# Edits to a minibinder against GreA

The target was the bacterial transcription elongation factor GreA: MAVESNGPIPITSVGHERLKEELKRLKTVDRPKVISEIAEARALGDLSENAEYHAAREKQGFIEGRIMELEDKLGRVQIINVGKGRTDRVVFGAMVSLIDVSDDSRGEEKTYRIVGDLEADIKNNAISISSPLAKSLINKTVGDIVTVNLPRGEKYYEVKDIQFLD

The starting binder was: MTEEERKELYKELMKLYYEEAKNYLKENAEKITDEAYFEAEHLLEKIQNVVEQAERGEGDLKKMLIYAQSLMPRVKYLVDNFQLDQ

Here is the predicted structure of the unmutated complex.
């Protein structure tokens, strides 16, 4: 999704509160801190200044871009209530458990939450509804086989469970 | 610099950010977790969409450039921080 998308952006209620807190932290803590880090890096010696300066400028780019995205898009979000949607299909807000059923698999299980684009956080297994992985899962039911294409080859996952957490 | 020259520069810079992010992911795709790969691929799609909008003459080119510029470090972050075990 590009910055210029005009449609409403789905978000969970919890995610909405988290994004507002993230925006506040970015503006009041992270931005001032990285500005200070840049100033410190310029005050250091030649080689140390160069490496630390470039790292700090890269971090600043991330911070400023994220602030811009949140300021632009938070006014357009639509909070989606997922607790009453008892469905047997993967939809927005679902917590989906997958089991690797590829030929040489150990049967590893992975669990993802399908969230809004602004809430994606792979560290916590939250994937965007707009991502290729989530798109392959939408409308699937327990027992369905999903094929995902990876650089290492195709993998096959079976949808093992679908839950909705509130 | 003319306004038309500036617009073309912005479009070219967006393409350069796309190609840089794409190449970085391609070079490291087999070394990162599946989740990081899918999220990085999603970020590349966002940059590509902005480039395509710019080619159609749509939107605010400066805002779109800043957005594309911000996504490239996120791709690098995913690659650098979600490596598979050695």
């Amino acid at each position: 999704m590009a910055v210029e998308s005009n449609g409403p952006i789905p978000i969970t209620s919890v995610g909405h509160e988290r994004l507002k807190e993230e925006l506040k932290r970015l503006k009041t803590v992270d931005r001032p801190k990285v500005i200070s880090e840049i100033a410190e890096a310029r005050a250091l010696g030649d080689l140390s200044e160069n490496a630390e300066y470039h790292a700090a400028r890269e971090k600043q780019g991330f911070i400023e871009g994220r602030i811009m995205e949140l300021e632009d898009k938070l006014g357009r979000v639509q909070i989606i209530n997922v607790g009453k949607g008892r469905t047997d299909r993967v939809v927005f807000g679902a917590m989906v458990s997958l089991i690797d059923v590829s030929d040489d698999s150990r049967g590893e299980e992975k669990t993802y939450r399908i969230v809004g684009d602004l809430e994606a956080d792979i560290k916590n297994n939250a994937i965007s509804i707009s991502s290729p992985l989530a798109k392959s899962l939408i409308n699937k039911t327990v027992g369905d086989i999903v094929t995902v294409n990876l650089p290492r080859g195709e993998k096959y996952y079976e949808v093992k469970d679908i839950q909705f957490l509130d | 610099m003319t306004e038309e020259e500036r617009k073309e520069l912005y479009k070219e810079l967006m393409k350069l950010y796309y190609e840089e992010a794409k190449n970085y992911l391609k070079e490291n795709a087999e070394k990162i977790t599946d989740e990081a790969y899918f999220e990085a691929e999603h970020l590349l799609e966002k940059i590509q969409n902005v480039v395509e909008q710019a080619e159609r003459g749509e939107g605010d080119l400066k805002k779109m450039l800043i957005y594309a510029q911000s996504l490239m470090p996120r791709v690098k972050y995913l690659v650098d921080n979600f490596q598979l075990d050695q």

All structures and effects described here come from computational prediction, and none was confirmed by experiment.

Variant 1. E35K and A36Y in binder helix 2, with K63N in helix 3, left predicted binding about the same. K35 gave up the glutamate's salt bridge to target K110 and hydrogen bond to target Y112, instead hydrogen bonding to target N125 and the I122 backbone. Y36 packed against target I122, and N63 against target M1 and M68. Gains and losses may have cancelled, and the edits were dropped.

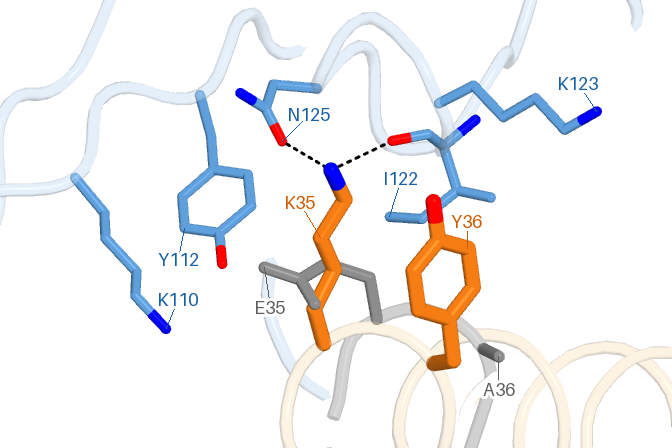
E35K and A36Y near target K110, Y112, I122 and N125, with old side chains in gray, new ones in orange and target residues in blue. Each close-up shows one of several predicted models, with close polar atoms joined by dashes; the text counts only contacts that most of the models share.

Variant 2. S70Q, in helix 3, made no real difference to the modelled interface. Glutamine kept the serine's packing against target G65 and reached far enough to hydrogen bond to target E69. That bond apparently added little, and the parent was retained.

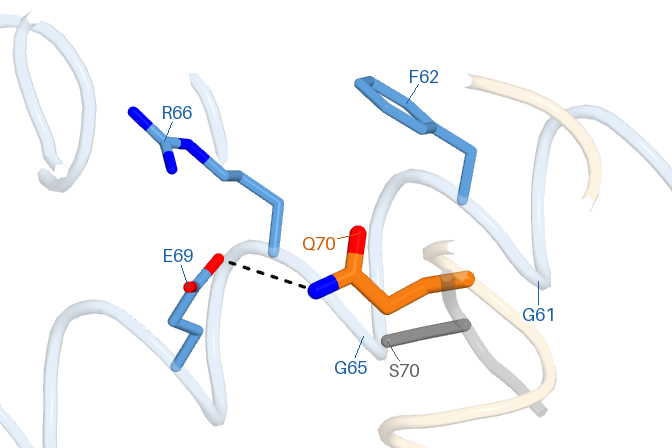
S70Q with target G65 and E69.

Variant 3. With K63D, in helix 3, predicted affinity was essentially unchanged. The lysine had only grazed target M68, and aspartate packed against it. Charge seemed unimportant at this position, and the edit was not kept.

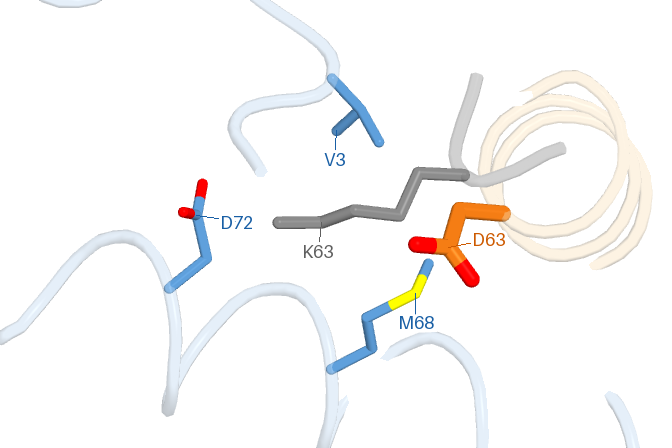
K63D near target V3, M68 and D72.

Variant 4. D34E, in helix 2, had no clear effect on predicted binding. The longer acid kept the salt bridges to target K110 and K155, the packing on L150 and the hydrogen bond to Y157, but lost the bridge to R152. Either acid seemed to suit this basic patch, and the parent stayed.

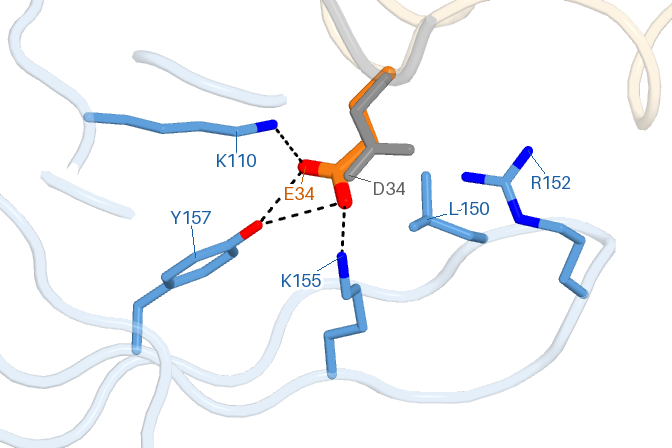
D34E with target K110, R152, K155 and Y157.

Variant 5. H42Y, in helix 2, was predicted to boost binding. Like histidine, tyrosine hydrogen bonded to target D117 and lay against S130 and S131, but it also packed on D117 and S128. Binder Y37 gained contact with target L150 too. The larger ring probably covered this polar surface more fully while still donating a hydrogen bond. This variant became the parent.

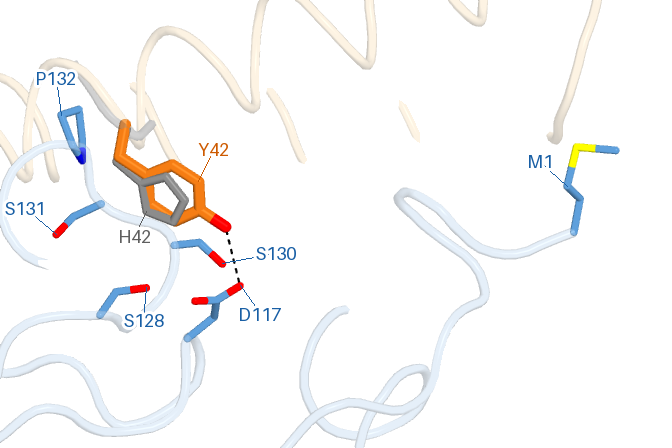
H42Y with target D117, S128, S130 and S131.

Variant 6. D34Y, in helix 2, was expected to give a far weaker binder. The parent's aspartate formed salt bridges with target R152 and K155 and a hydrogen bond with Y157. The variant could not be placed reliably on the target, so its contacts are unknown. A bulky, neutral ring presumably served this positively charged patch poorly, and the edit was discarded.

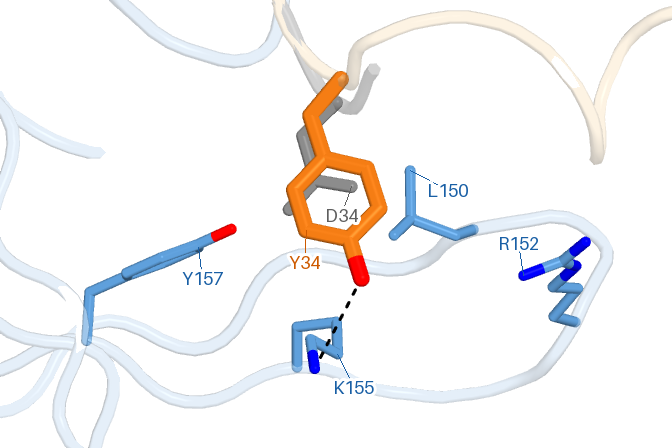
D34Y with target L150, R152, K155 and Y157.

Variant 7. When D34E in helix 2 was paired with P73V in helix 3, the modelled interface improved. E34 bridged to target K110 and K155 in place of R152 and K155, and still hydrogen bonded to Y157. Binder P73 had made no lasting contact, whereas valine packed on target E58 and F62. Replacing proline may also have steadied the helix. D34E had been neutral in an earlier parent, but P73V was never tried alone, so the gain belongs to the pair. Both edits were carried forward.

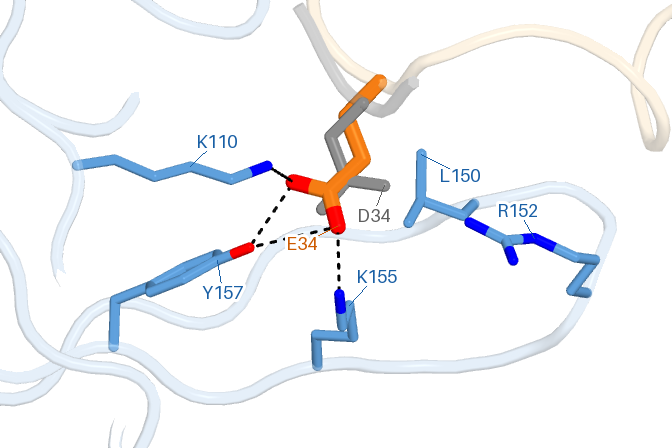
D34E with target K110, L150, K155 and Y157.

Variant 8. Predicted affinity was much lower with Y67S and S70T, both in helix 3. Binder Y67 had packed on target V3, E4 and E69 and hydrogen bonded to target E4, E69 and K73, while serine merely brushed target M68. T70 kept the contact with target G65 but lost F62. Removing the tyrosine's ring and long reach was a plausible cause, though the edits were not separated. Neither was kept.

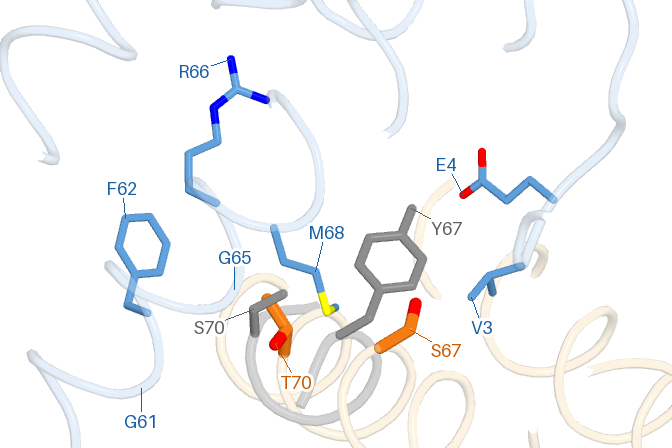
Y67S and S70T near target V3, E4, F62, G65 and M68.

Variant 9. F38W in helix 2 and F82V in the C-terminal loop were predicted to diminish binding greatly. In the parent, F38 sat among the hydrophobic target residues P132, L133, V148 and L150, and F82 rested on target I122 and K123. No dependable binding arrangement emerged for the variant. Tryptophan may have been too large, valine too small, or both, and the parent stood.

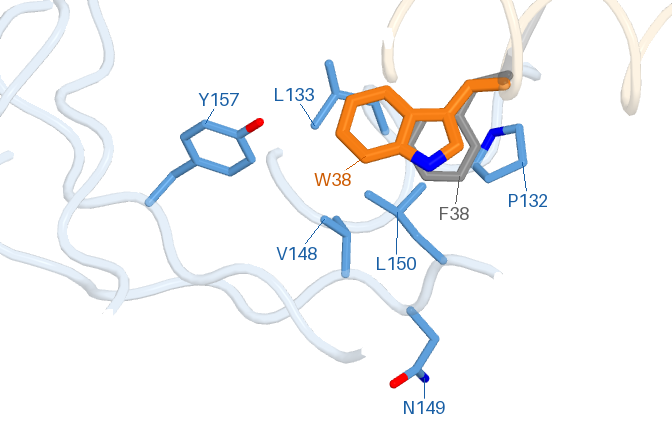
F38W among target P132, L133, V148 and L150.

Variant 10. With E41P, in helix 2, the modelled interface deteriorated. The glutamate had only skimmed target P132, and proline made no persistent contact. Elsewhere, binder Y42 lost its packing on target S131, and binder K76 its salt bridge to target E58. Proline lacks the backbone NH that a helix needs, so it probably distorted this one. The edit was dropped.

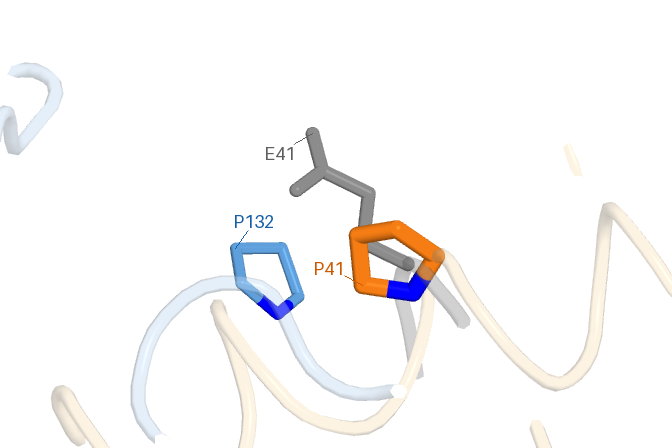
E41P beside target P132.

Variant 11. E35A in helix 2, M64L in helix 3 and L84K in the C-terminal loop together gave stronger predicted binding. A35 still packed on target Y112 and I122, without the glutamate's salt bridge to K110 or hydrogen bond to Y112. L64 touched target V3 more lightly than methionine had, and K84 lost the leucine's faint contact with target R152. Binder E39 gained a hydrogen bond to target S128, and binder Y37 regained target L150. The edited residues' own contacts did not explain the gain, and no edit could be singled out. All three entered the parent.

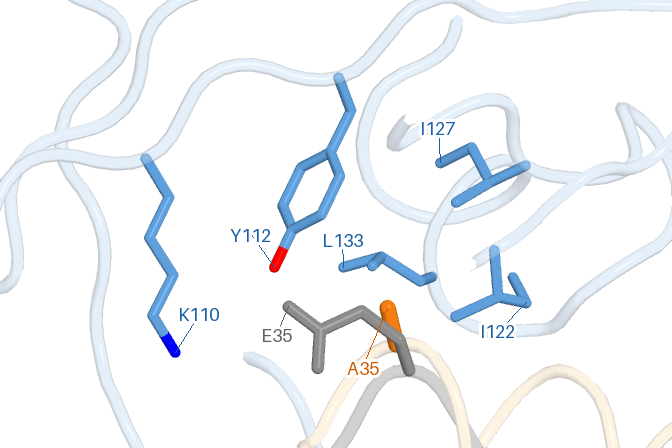
E35A with target K110, Y112 and I122.

Variant 12. E41Q, in helix 2, left predicted affinity about level. Glutamine, like glutamate, made only glancing contact with target P132. The charge thus looked dispensable, which supported the idea that proline had acted through the backbone. The parent was unchanged.

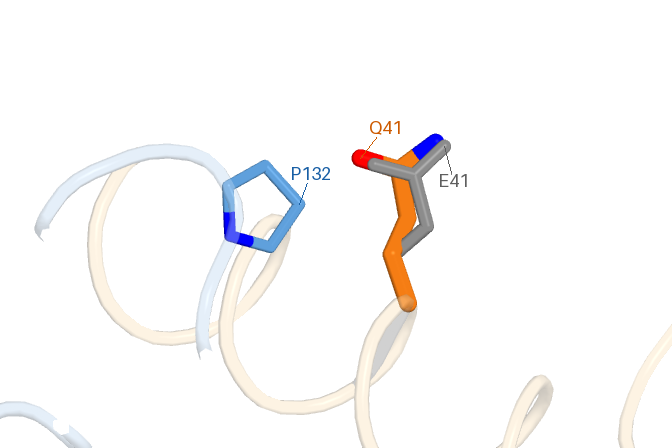
E41Q beside target P132.

Variant 13. Predicted binding was far weaker with E39I, in helix 2. Isoleucine still packed on target I122 but could not make the glutamate's hydrogen bond to target S128. Binder E34, A35 and F38 also lost packing on target L150, Y112 and P132, respectively. The lost polar contact may have helped to seat the helix, and the edit was discarded.

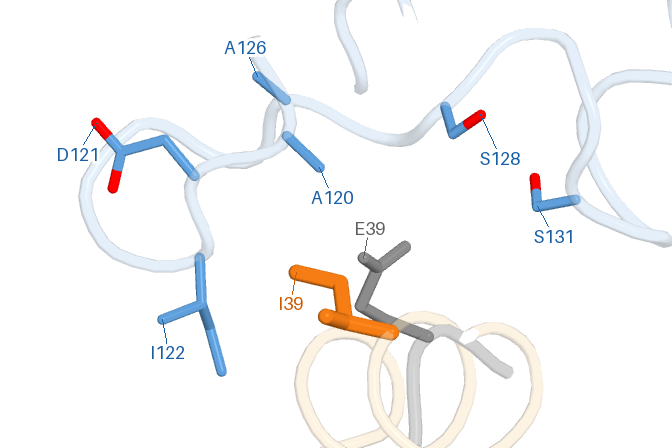
E39I with target I122, S128 and S131.

Variant 14. E39D, at the same helix 2 position, was also expected to make a much weaker binder. Aspartate kept the charge and the packing on target I122, yet the hydrogen bond to target S128 disappeared, and binder F38 again lost target P132. A new salt bridge from binder K46 to target D117 did not compensate. The position appeared to need glutamate's reach, and perhaps its greater preference for helices, so E39 stayed.

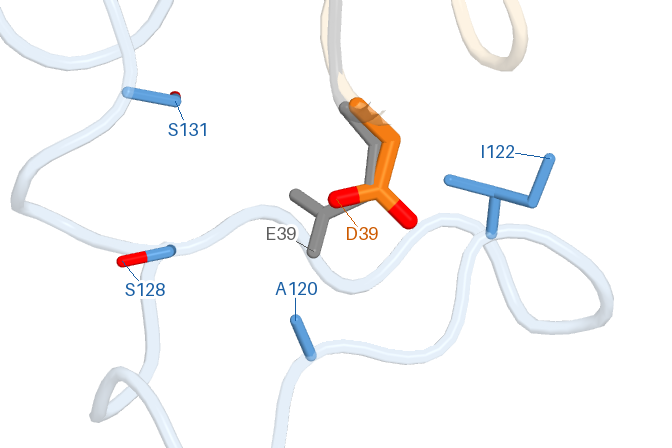
E39D with target I122, S128 and S131.

Variant 15. The modelled interface deteriorated sharply with Y37L in helix 2 and Q69K in helix 3. Y37 had spanned target L150 and P151, but leucine reached only L150. Binder K69 lost the glutamine's light touch on target G61. Binder E34 also moved near the like-charged target D100, and binder E39 lost its bond to target S128. Helix 2 may have shifted without the ring, although Q69K could have contributed. Both edits were dropped.

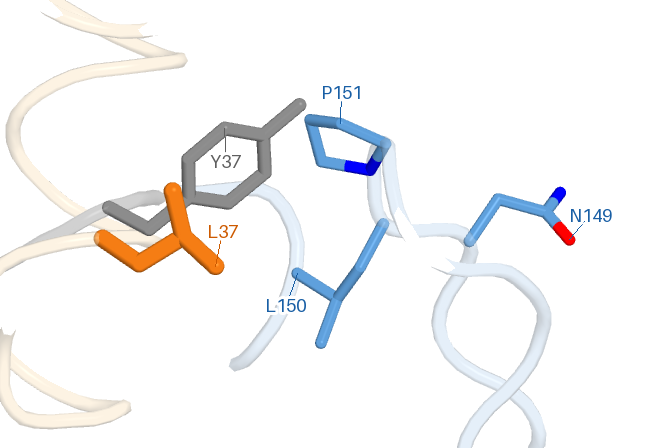
Y37L with target N149, L150 and P151.

Variant 16. Y24K in helix 1, with K63D and R74Q in helix 3, barely changed predicted binding. Binder position 24 stayed clear of the target, and D63 added target M1 to its contact with M68. Q74 still packed on target F62, shedding both the arginine's salt bridge to target E69 and its unfavorable closeness to target R66. Those effects may have offset each other, and the parent was retained.

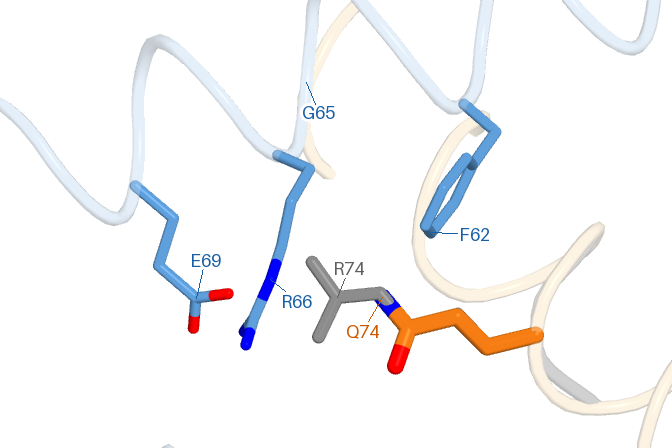
R74Q with target F62, R66 and E69.

Variant 17. Y67N, Q69D and S70M, all in helix 3, were predicted to diminish binding severely. N67 only grazed target M68, losing the tyrosine's packing on target V3 and E69 and its hydrogen bonds to target E69 and K73. Binder D69 made no stable contact, while M70 spread across target F62, G65, R66 and E69. Binder V73 and K76 both lost target E58. As in variant 8, the loss of Y67 was a likely but unisolated cause, and the edits were not kept.

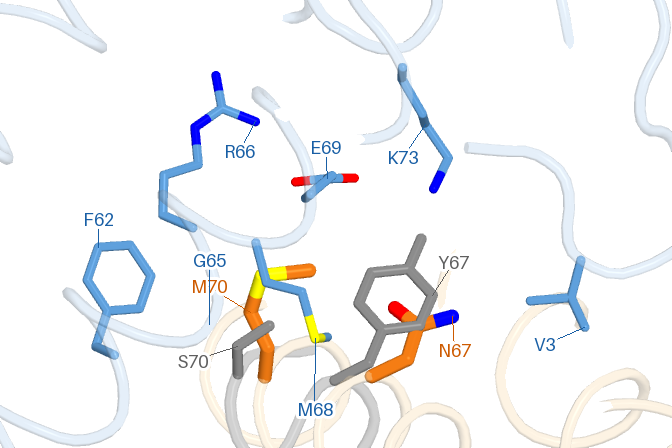
S70M and Y67N with target V3, F62, G65, M68, E69 and K73.

The best design was variant 11, which carried D34E, E35A, H42Y, M64L, P73V and L84K. Its interface was modelled confidently, and its predicted binding was far stronger than that of the starting binder.

Final sequence: MTEEERKELYKELMKLYYEEAKNYLKENAEKITEAAYFEAEYLLEKIQNVVEQAERGEGDLKKLLIYAQSLMVRVKYLVDNFQKDQ

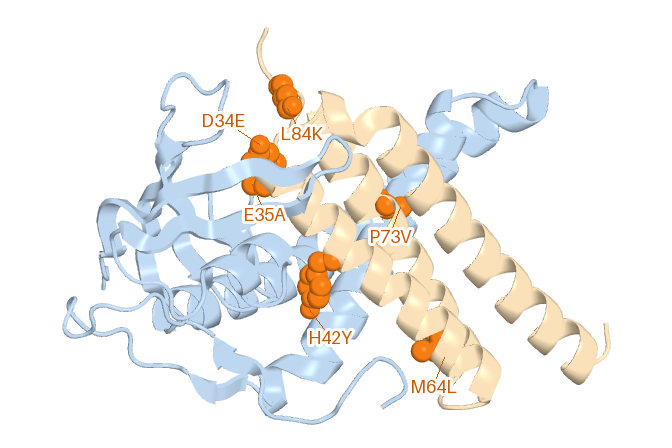
The final complex, with the target in pale blue, the binder in pale orange and side chains that differ from the start as orange spheres.

Against GreA, the predictions favored an interface carried by binder helices 2 and 3. In helix 2, the clearest preferences were an acid at 34 facing target K110, K155 and Y157, glutamate at 39 reaching target S128, and tyrosine at 42 over target D117, S130 and S131. Alanine sufficed at 35. Evidence from combined edits also favored valine at 73 against target E58 and F62, and keeping the binder's aromatic residues: Y37 on target L150 and P151, F38 in the hydrophobic patch around target L133 and V148, Y67 by target E69 and K73, and F82 on target I122. Binder position 63 tolerated either charge, and 41 and 70 accepted glutamine. The predictions argued against tyrosine at 34, a shorter or nonpolar side chain at 39, proline within helix 2 and, less certainly, resizing those aromatic residues.